The target is a pyridoxamine 5'-phosphate oxidase family protein from Hyphomicrobiales.

Target sequence: MIVRELSKAECLAALSANRVAKLACARDNRPYVVPLFYAYADGWAYAFTMPGRKLDTMRTNPAVALLVEEATAGGWRSVVAEGPFEELPDRIGFKHQREHAWALLSRHADWWEPGALKPVRPPISDQSRHVFFRIHIETTSGREGVPE

Starting binder sequence: SPEEAAEVRAEFERQAAAFRAEMAELARGVLDEEELEEVLEEAREDLEIFYERFYGGPYGSMSAEEFLELLEKRIEEYKRGFEEYLEEERRRRQ

The predicted pose of the binder on its target:
Amino acid sequence: MIVRELSKAECLAALSANRVAKLACARDNRPYVVPLFYAYADGWAYAFTMPGRKLDTMRTNPAVALLVEEATAGGWRSVVAEGPFEELPDRIGFKHQREHAWALLSRHADWWEPGALKPVRPPISDQSRHVFFRIHIETTSGREGVPE
Amino acid sequence: SPEEAAEVRAEFERQAAAFRAEMAELARGVLDEEELEEVLEEAREDLEIFYERFYGGPYGSMSAEEFLELLEKRIEEYKRGFEEYLEEERRRRQ
Repeated sequence: MIVRELSKAECLAALSANRVAKLACARDNRPYVVPLFYAYADGWAYAFTMPGRKLDTMRTNPAVALLVEEATAGGWRSVVAEGPFEELPDRIGFKHQREHAWALLSRHADWWEPGALKPVRPPISDQSRHVFFRIHIETTSGREGVPE
Repeated sequence: SPEEAAEVRAEFERQAAAFRAEMAELARGVLDEEELEEVLEEAREDLEIFYERFYGGPYGSMSAEEFLELLEKRIEEYKRGFEEYLEEERRRRQ
């Protein structure tokens, strides 16, 4: 197995081709890592979440990372992307971006199982607390293992 | 640097003021004074959070140039959402 570094273009291609990442966030020097469904477009990773620890953490400290892993023929790829969290709240100035996030997530969401935590089509029911957000992808680094 | 940060803050203030004026003009005849003030206050708060998250706050890491470019795009995004909202409100109030 030979390990090489991925180019920026290869990292962005991997982000574009995948829909699940491991989200890393932290508060008070305490890390928290969870799965995240996302869609990448034009420098941003779009996602949603329910209220809870990850959202509280990102609201306090917007510096986050995404880890994307791929199995390849006889090998693997991994990409780490980093940048700040930006919430897309239910406000006038964010309406366009929330609808954009929904469209991106829905277009790439055929892998979602019925009854899984998937985004609800706007308008969200008055009992839904889905919070849309995006991450500005400022840095990437990646590695690939290939057969000898 | 402190000088660069002061320049970025000044440019942020200029763009926020211009955006506020534009929103007020677009809302003429659609929103009353109280509604407009509420929207403008909310927009200002949102822009301030954006400034803190990407540049001026403890976790802001962007260069001045990158931040100002991103700010311009964020303001355009907000403007498009506001225009769509106003068009919907015109139709509802007729």

Nothing here is measured by experiment: all structures and effects on binding are computational predictions.

The first candidate has histidine in place of Phe54, in the binder's second helix, and asparagine in place of Gly81, in its third. Predicted binding improves greatly. Phe54 packs against the target's Trp44, Pro84, Glu86 and His136; histidine keeps Trp44 and His136 and adds a hydrogen bond to Glu138. Gly81 only grazes the target, whereas asparagine's amide hydrogen-bonds to the target's Gln97 and to the backbone of Gly93 and His96. Both edits plausibly help by satisfying polar groups, though their shares cannot be separated. This candidate becomes the template, the best design so far, on which further edits are made.

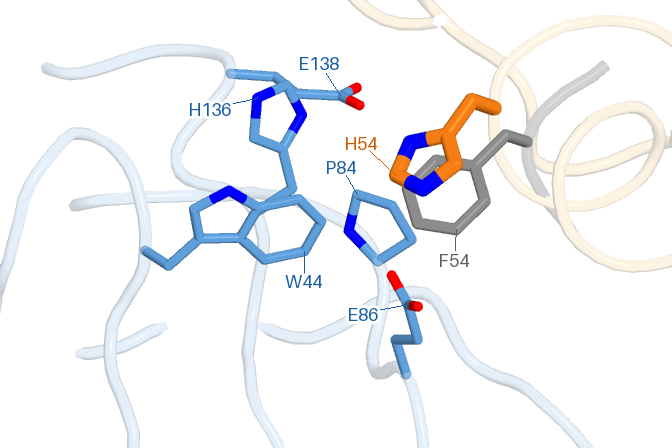
Histidine (orange) in place of Phe54 (gray), with the target's Trp44, Pro84, Glu86, His136 and Glu138 in blue. These views use one predicted model apiece and draw its polar contacts as dashes; some don't hold up in repeat predictions, and the text doesn't count them.

The candidate with serine in place of Asp46 and tyrosine in place of Arg74 is predicted to be affinity-lowering. At position 46, in the second helix, a salt bridge to the target's Arg91 becomes a hydrogen bond. In the third helix, Arg74 hydrogen-bonds to the backbone of the target's Gly93, while tyrosine merely brushes the surface nearby. Either loss could be responsible, and neither edit is kept.

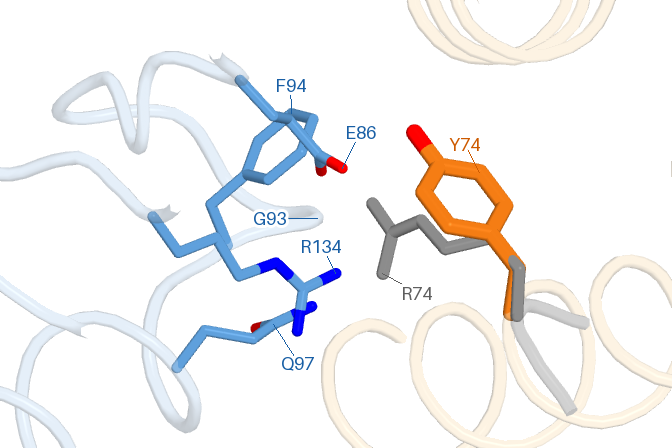
Tyrosine in place of Arg74, with the target's Glu86, Gly93, Phe94, Gln97 and Arg134.

With aspartate in place of Glu42 and glutamate in place of Asn81, the expected effect on affinity is severely detrimental. The binder cannot be placed reliably, so only the old contacts offer clues. Glu42, in the second helix, engages the target's Arg91 and the backbone of Ile92, which a shorter side chain may struggle to reach. Glutamate at 81, unlike asparagine, cannot donate a hydrogen bond from its side chain.

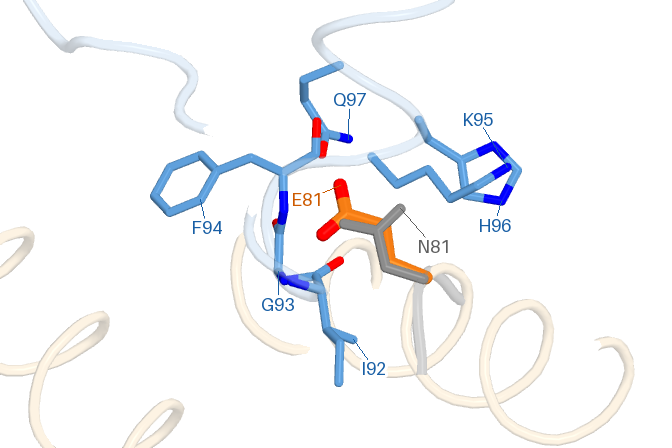
Glutamate in place of Asn81, laid onto the template's pose, with target residues Ile92 through Gln97.

From what the model says, aspartate in place of Glu42 together with arginine in place of Glu84 likely diminishes binding greatly. Aspartate keeps the salt bridge to the target's Arg91 but loses the bond to the Ile92 backbone, suggesting that charge alone is not enough here. Arginine, in the third helix, trades Glu84's packing and hydrogen bond with the target's His96 for a salt bridge to Glu99. The blame cannot be divided, and the template stands.

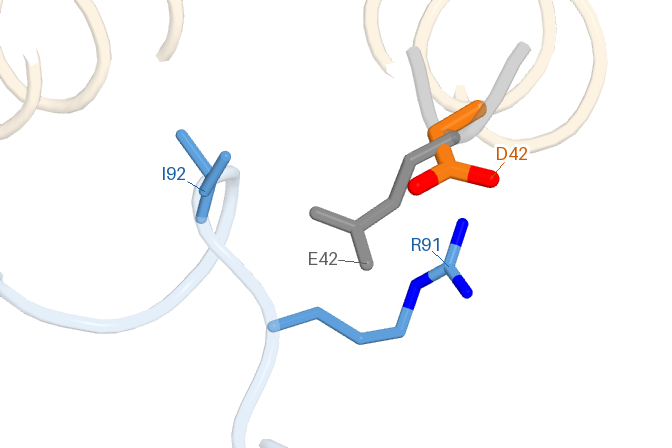
Aspartate in place of Glu42, with the target's Arg91 and Ile92.

Tyrosine in place of Arg74, now alone, is likely detrimental to binding relative to the template. The ring packs against the target's Phe94, but the bond to the Gly93 backbone disappears, as do the binder's Val39 contact with Ile92 and Glu42 contacts with Arg91. Arginine's hydrogen bond seems to outweigh the cost of lying near the target's like-charged Arg134. This edit could by itself explain the earlier decline alongside serine at 46.

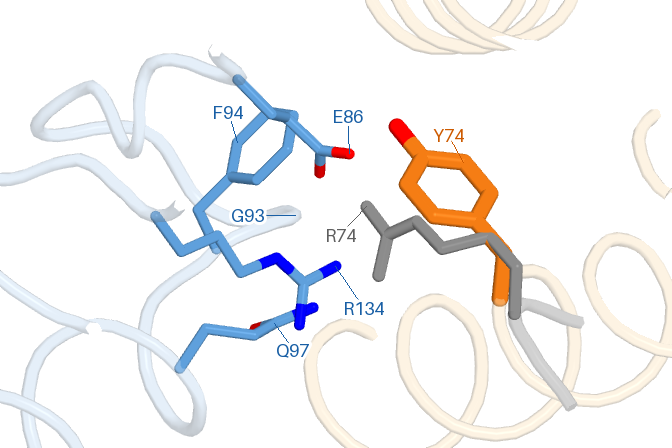
Tyrosine in place of Arg74, with the target's Glu86, Gly93, Phe94, Gln97 and Arg134.

Here isoleucine in place of Arg74 and lysine in place of Glu77 are examined. Modelled binding is sharply diminished, and no dependable arrangement of the complex emerges. Isoleucine's side chain cannot hydrogen-bond to the target's Gly93. Glu77, a helical turn away, forms a salt bridge with the target's Arg134, so lysine could turn attraction into repulsion. Both explanations are inferences, and both edits are dropped.

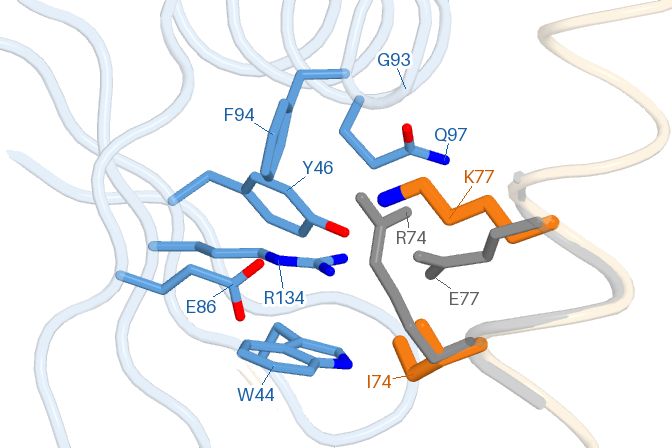
Isoleucine in place of Arg74 and lysine in place of Glu77, laid onto the template's pose, with target residues including Gly93, Phe94, Gln97 and Arg134.

With arginine in place of His54, predicted binding roughly holds. Arginine exchanges packing against the target's Trp44 for Pro84, hydrogen-bonds to His136 and turns the hydrogen bond with Glu138 into a salt bridge. Meanwhile the binder's Arg53 loses its contacts with the target's Pro84 and Phe85, perhaps offsetting the gains. Either polar residue apparently serves, and the template retains histidine.

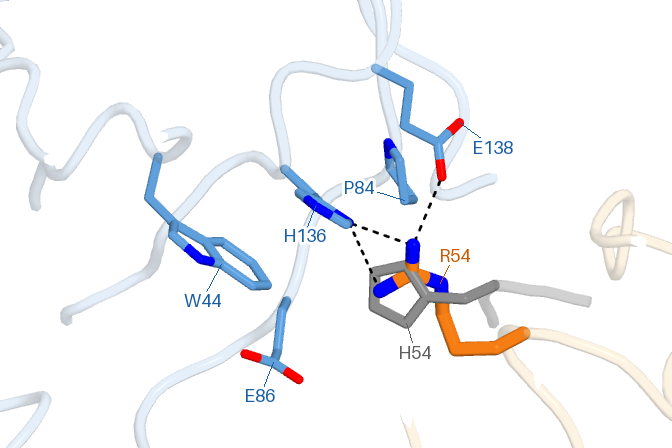
Arginine in place of His54, with the target's Trp44, Pro84, Glu86, His136 and Glu138.

The candidate with arginine in place of Asn81 and valine in place of Tyr85 is classed by the prediction as strongly affinity-lowering. Its position on the target is uncertain. Arginine may be too long for the space asparagine fills against the target's Gly93 and His96, and valine may be too small to cover the target's Ile92 as Tyr85 does from the next helical turn.

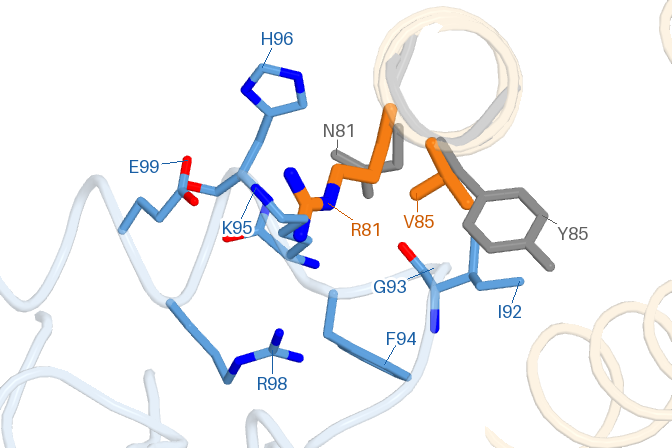
Arginine in place of Asn81 and valine in place of Tyr85, laid onto the template's pose, with target residues including Ile92, Gly93, Lys95 and His96.

For arginine in place of Ser61, in the loop between the second and third helices, the expected effect on affinity is beneficial. Serine hydrogen-bonds to the target's Glu138, whereas arginine hardly reaches it, so direct contacts do not explain the gain. A positive charge near that acidic residue may help. Elsewhere, the binder's His54 gains a hydrogen bond to the target's Glu86, and Glu42 loses its salt bridge to Arg91. This candidate becomes the template.

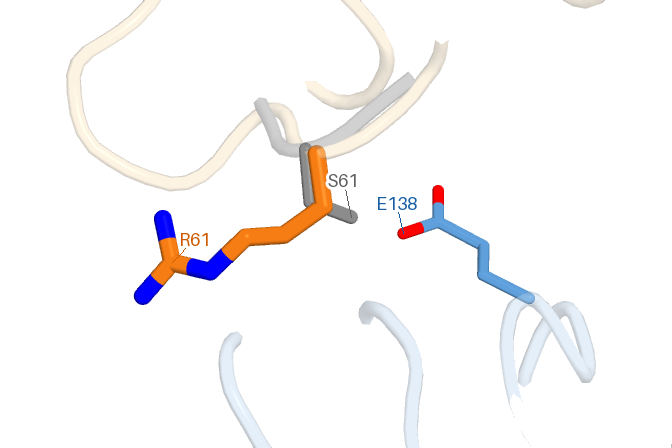
Arginine in place of Ser61, with the target's Glu138.

According to the model, tyrosine in place of Glu42 likely weakens binding a great deal. The ring still packs against the target's Arg91 but makes no hydrogen bond to the Ile92 backbone. Aspartate also lacks that bond, and the template does without the salt bridge at this position, so reaching the backbone appears to be glutamate's main contribution. Glu42 stays.

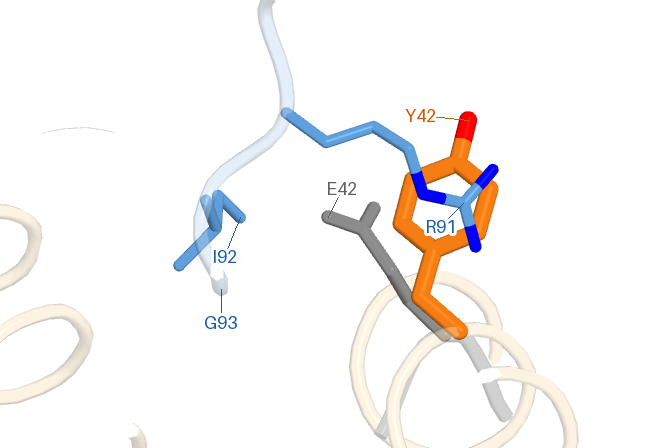
Tyrosine in place of Glu42, with the target's Arg91, Ile92 and Gly93.

Leucine in place of Met62, combined with arginine in place of Glu66, is likely beneficial for binding relative to the template. Leucine, in the loop, packs against the target's His136 and Glu138 just as methionine does, and position 66, in the third helix, has no lasting contact before or after. The contacts therefore leave the gain unexplained, although a less flexible side chain at 62 or a more positive charge near the acidic Glu138 could contribute. Both edits enter the template.

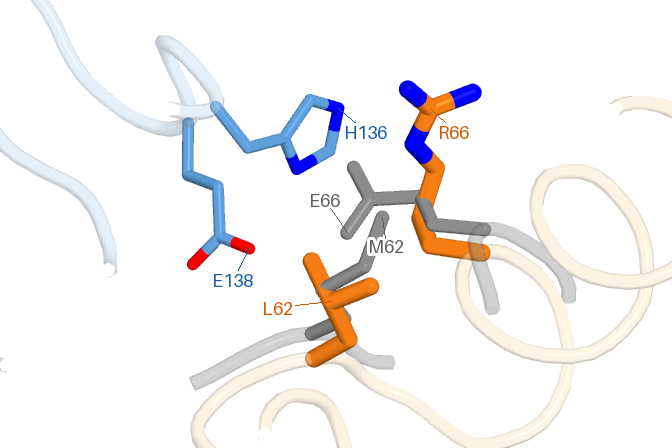
Leucine in place of Met62 and arginine in place of Glu66, with the target's His136 and Glu138.

Aspartate in place of Leu62 is examined next. Computed binding is greatly diminished by it. Leucine's packing against the target's His136 and Glu138 vanishes, and the binder's His54 also loses its packing on His136. Methionine and leucine both offer a nonpolar surface here, whereas aspartate is short, charged and probably repelled by Glu138. Leucine is retained.

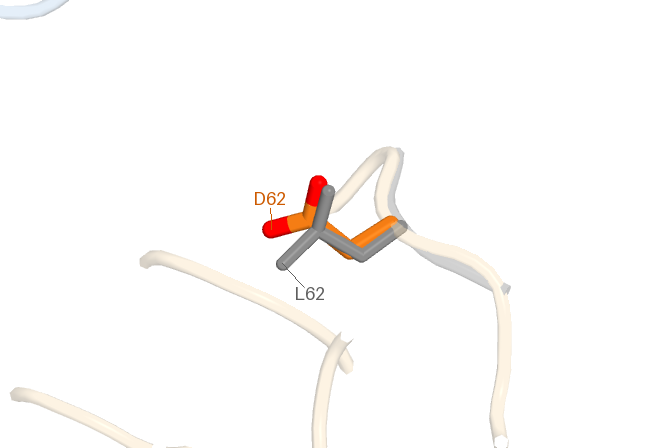
Aspartate in place of Leu62, with the template laid onto the new pose and no target residue near enough to draw.

With tyrosine in place of Arg74 on the present template, predicted binding worsens greatly. Both side chains pack against the target's Phe94, but only arginine bonds to the Gly93 backbone. The binder's Val39 and Glu42 also lose their hold on the target's Ile92. The recurring pattern suggests that Arg74 helps seat the binder along this whole target loop, and it stays.

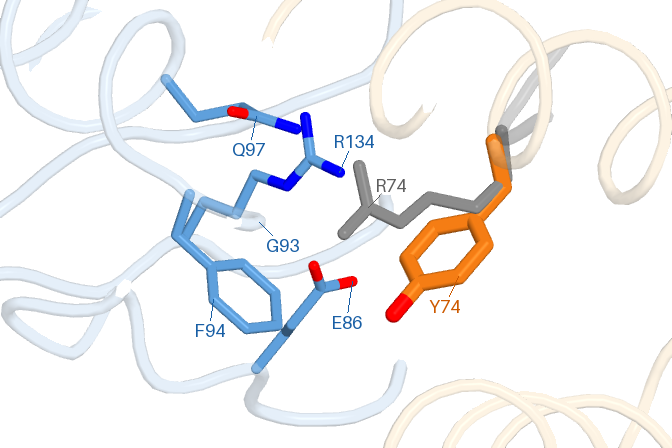
Tyrosine in place of Arg74, with the target's Glu86, Gly93, Phe94, Gln97 and Arg134.

The candidate with arginine in place of Ala6 is predicted to be affinity-preserving. Neither side chain makes persistent contact with the target from this site in the first helix, so added positive charge apparently does not help just anywhere. The edit is not carried forward.

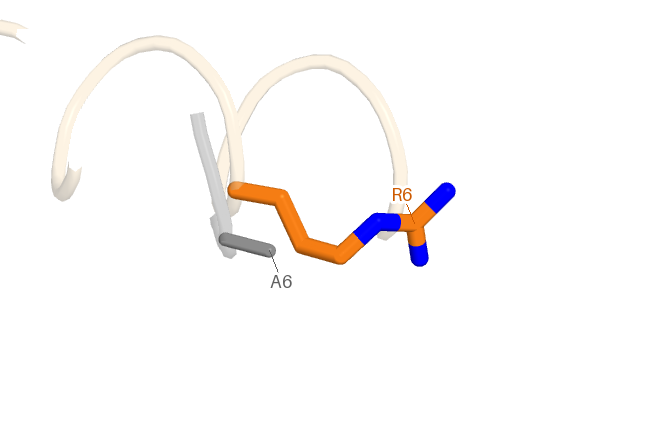
Arginine in place of Ala6, with no target residue near enough to draw.

With isoleucine in place of Asp46 and glutamine in place of Lys73, the expected effect on affinity is detrimental. Isoleucine packs against the target's Arg91 and Phe94 but cannot form aspartate's salt bridge to Arg91, and the binder's Val39 and Glu42 again lose their contacts with Ile92. Position 73, in the third helix, stays out of regular contact. The lost salt bridge is the more obvious suspect, though the edits are not separated, and neither is kept.

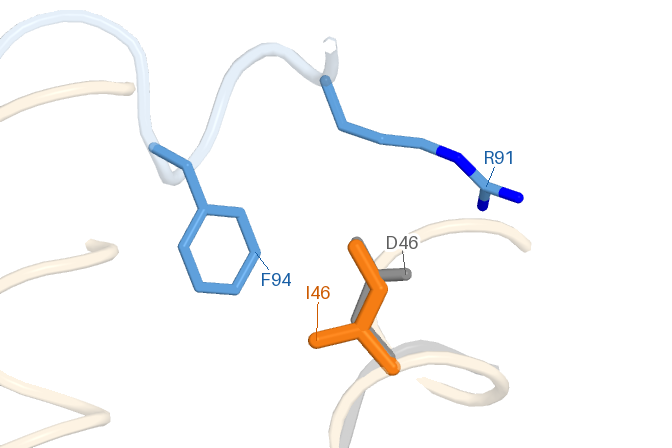
Isoleucine in place of Asp46, with the template laid onto the new pose, beside the target's Arg91 and Phe94.

The best design overall has histidine in place of Phe54, arginine in place of Ser61, leucine in place of Met62, arginine in place of Glu66 and asparagine in place of Gly81. It is predicted to bind far better than the starting design, with a confidently modelled interface.

Final binder sequence: SPEEAAEVRAEFERQAAAFRAEMAELARGVLDEEELEEVLEEAREDLEIFYERHYGGPYGRLSAERFLELLEKRIEEYKRNFEEYLEEERRRRQ

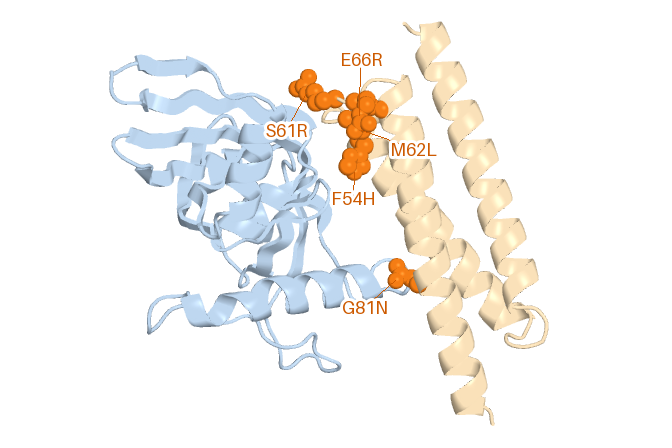
The final complex, with the target pale blue, the binder pale orange and side chains that differ from the start as orange spheres.

Against this target, the predictions favor side chains that hydrogen-bond to the backbone from Ile92 to His96: the binder's Glu42, Arg74 and Asn81. Around them, the favored design places Asp46 against the target's Arg91, Glu77 against Arg134, Glu84 against Lys95 and His96, and Val39 and Tyr85 on Ile92, although none of these supporting positions is tested alone. Near the target's His136 and Glu138, the predictions favor a hydrogen-bond donor at binder position 54, arginine at 61 and a nonpolar side chain such as leucine at 62. They disfavor tyrosine at 42 or 74, where packing does not make up for a lost backbone bond, and aspartate at 62. On the weaker evidence of paired edits, they also argue against shortening Glu42, removing the charge at 46, reversing it at 77 or 84, or putting a larger, charged residue at 81.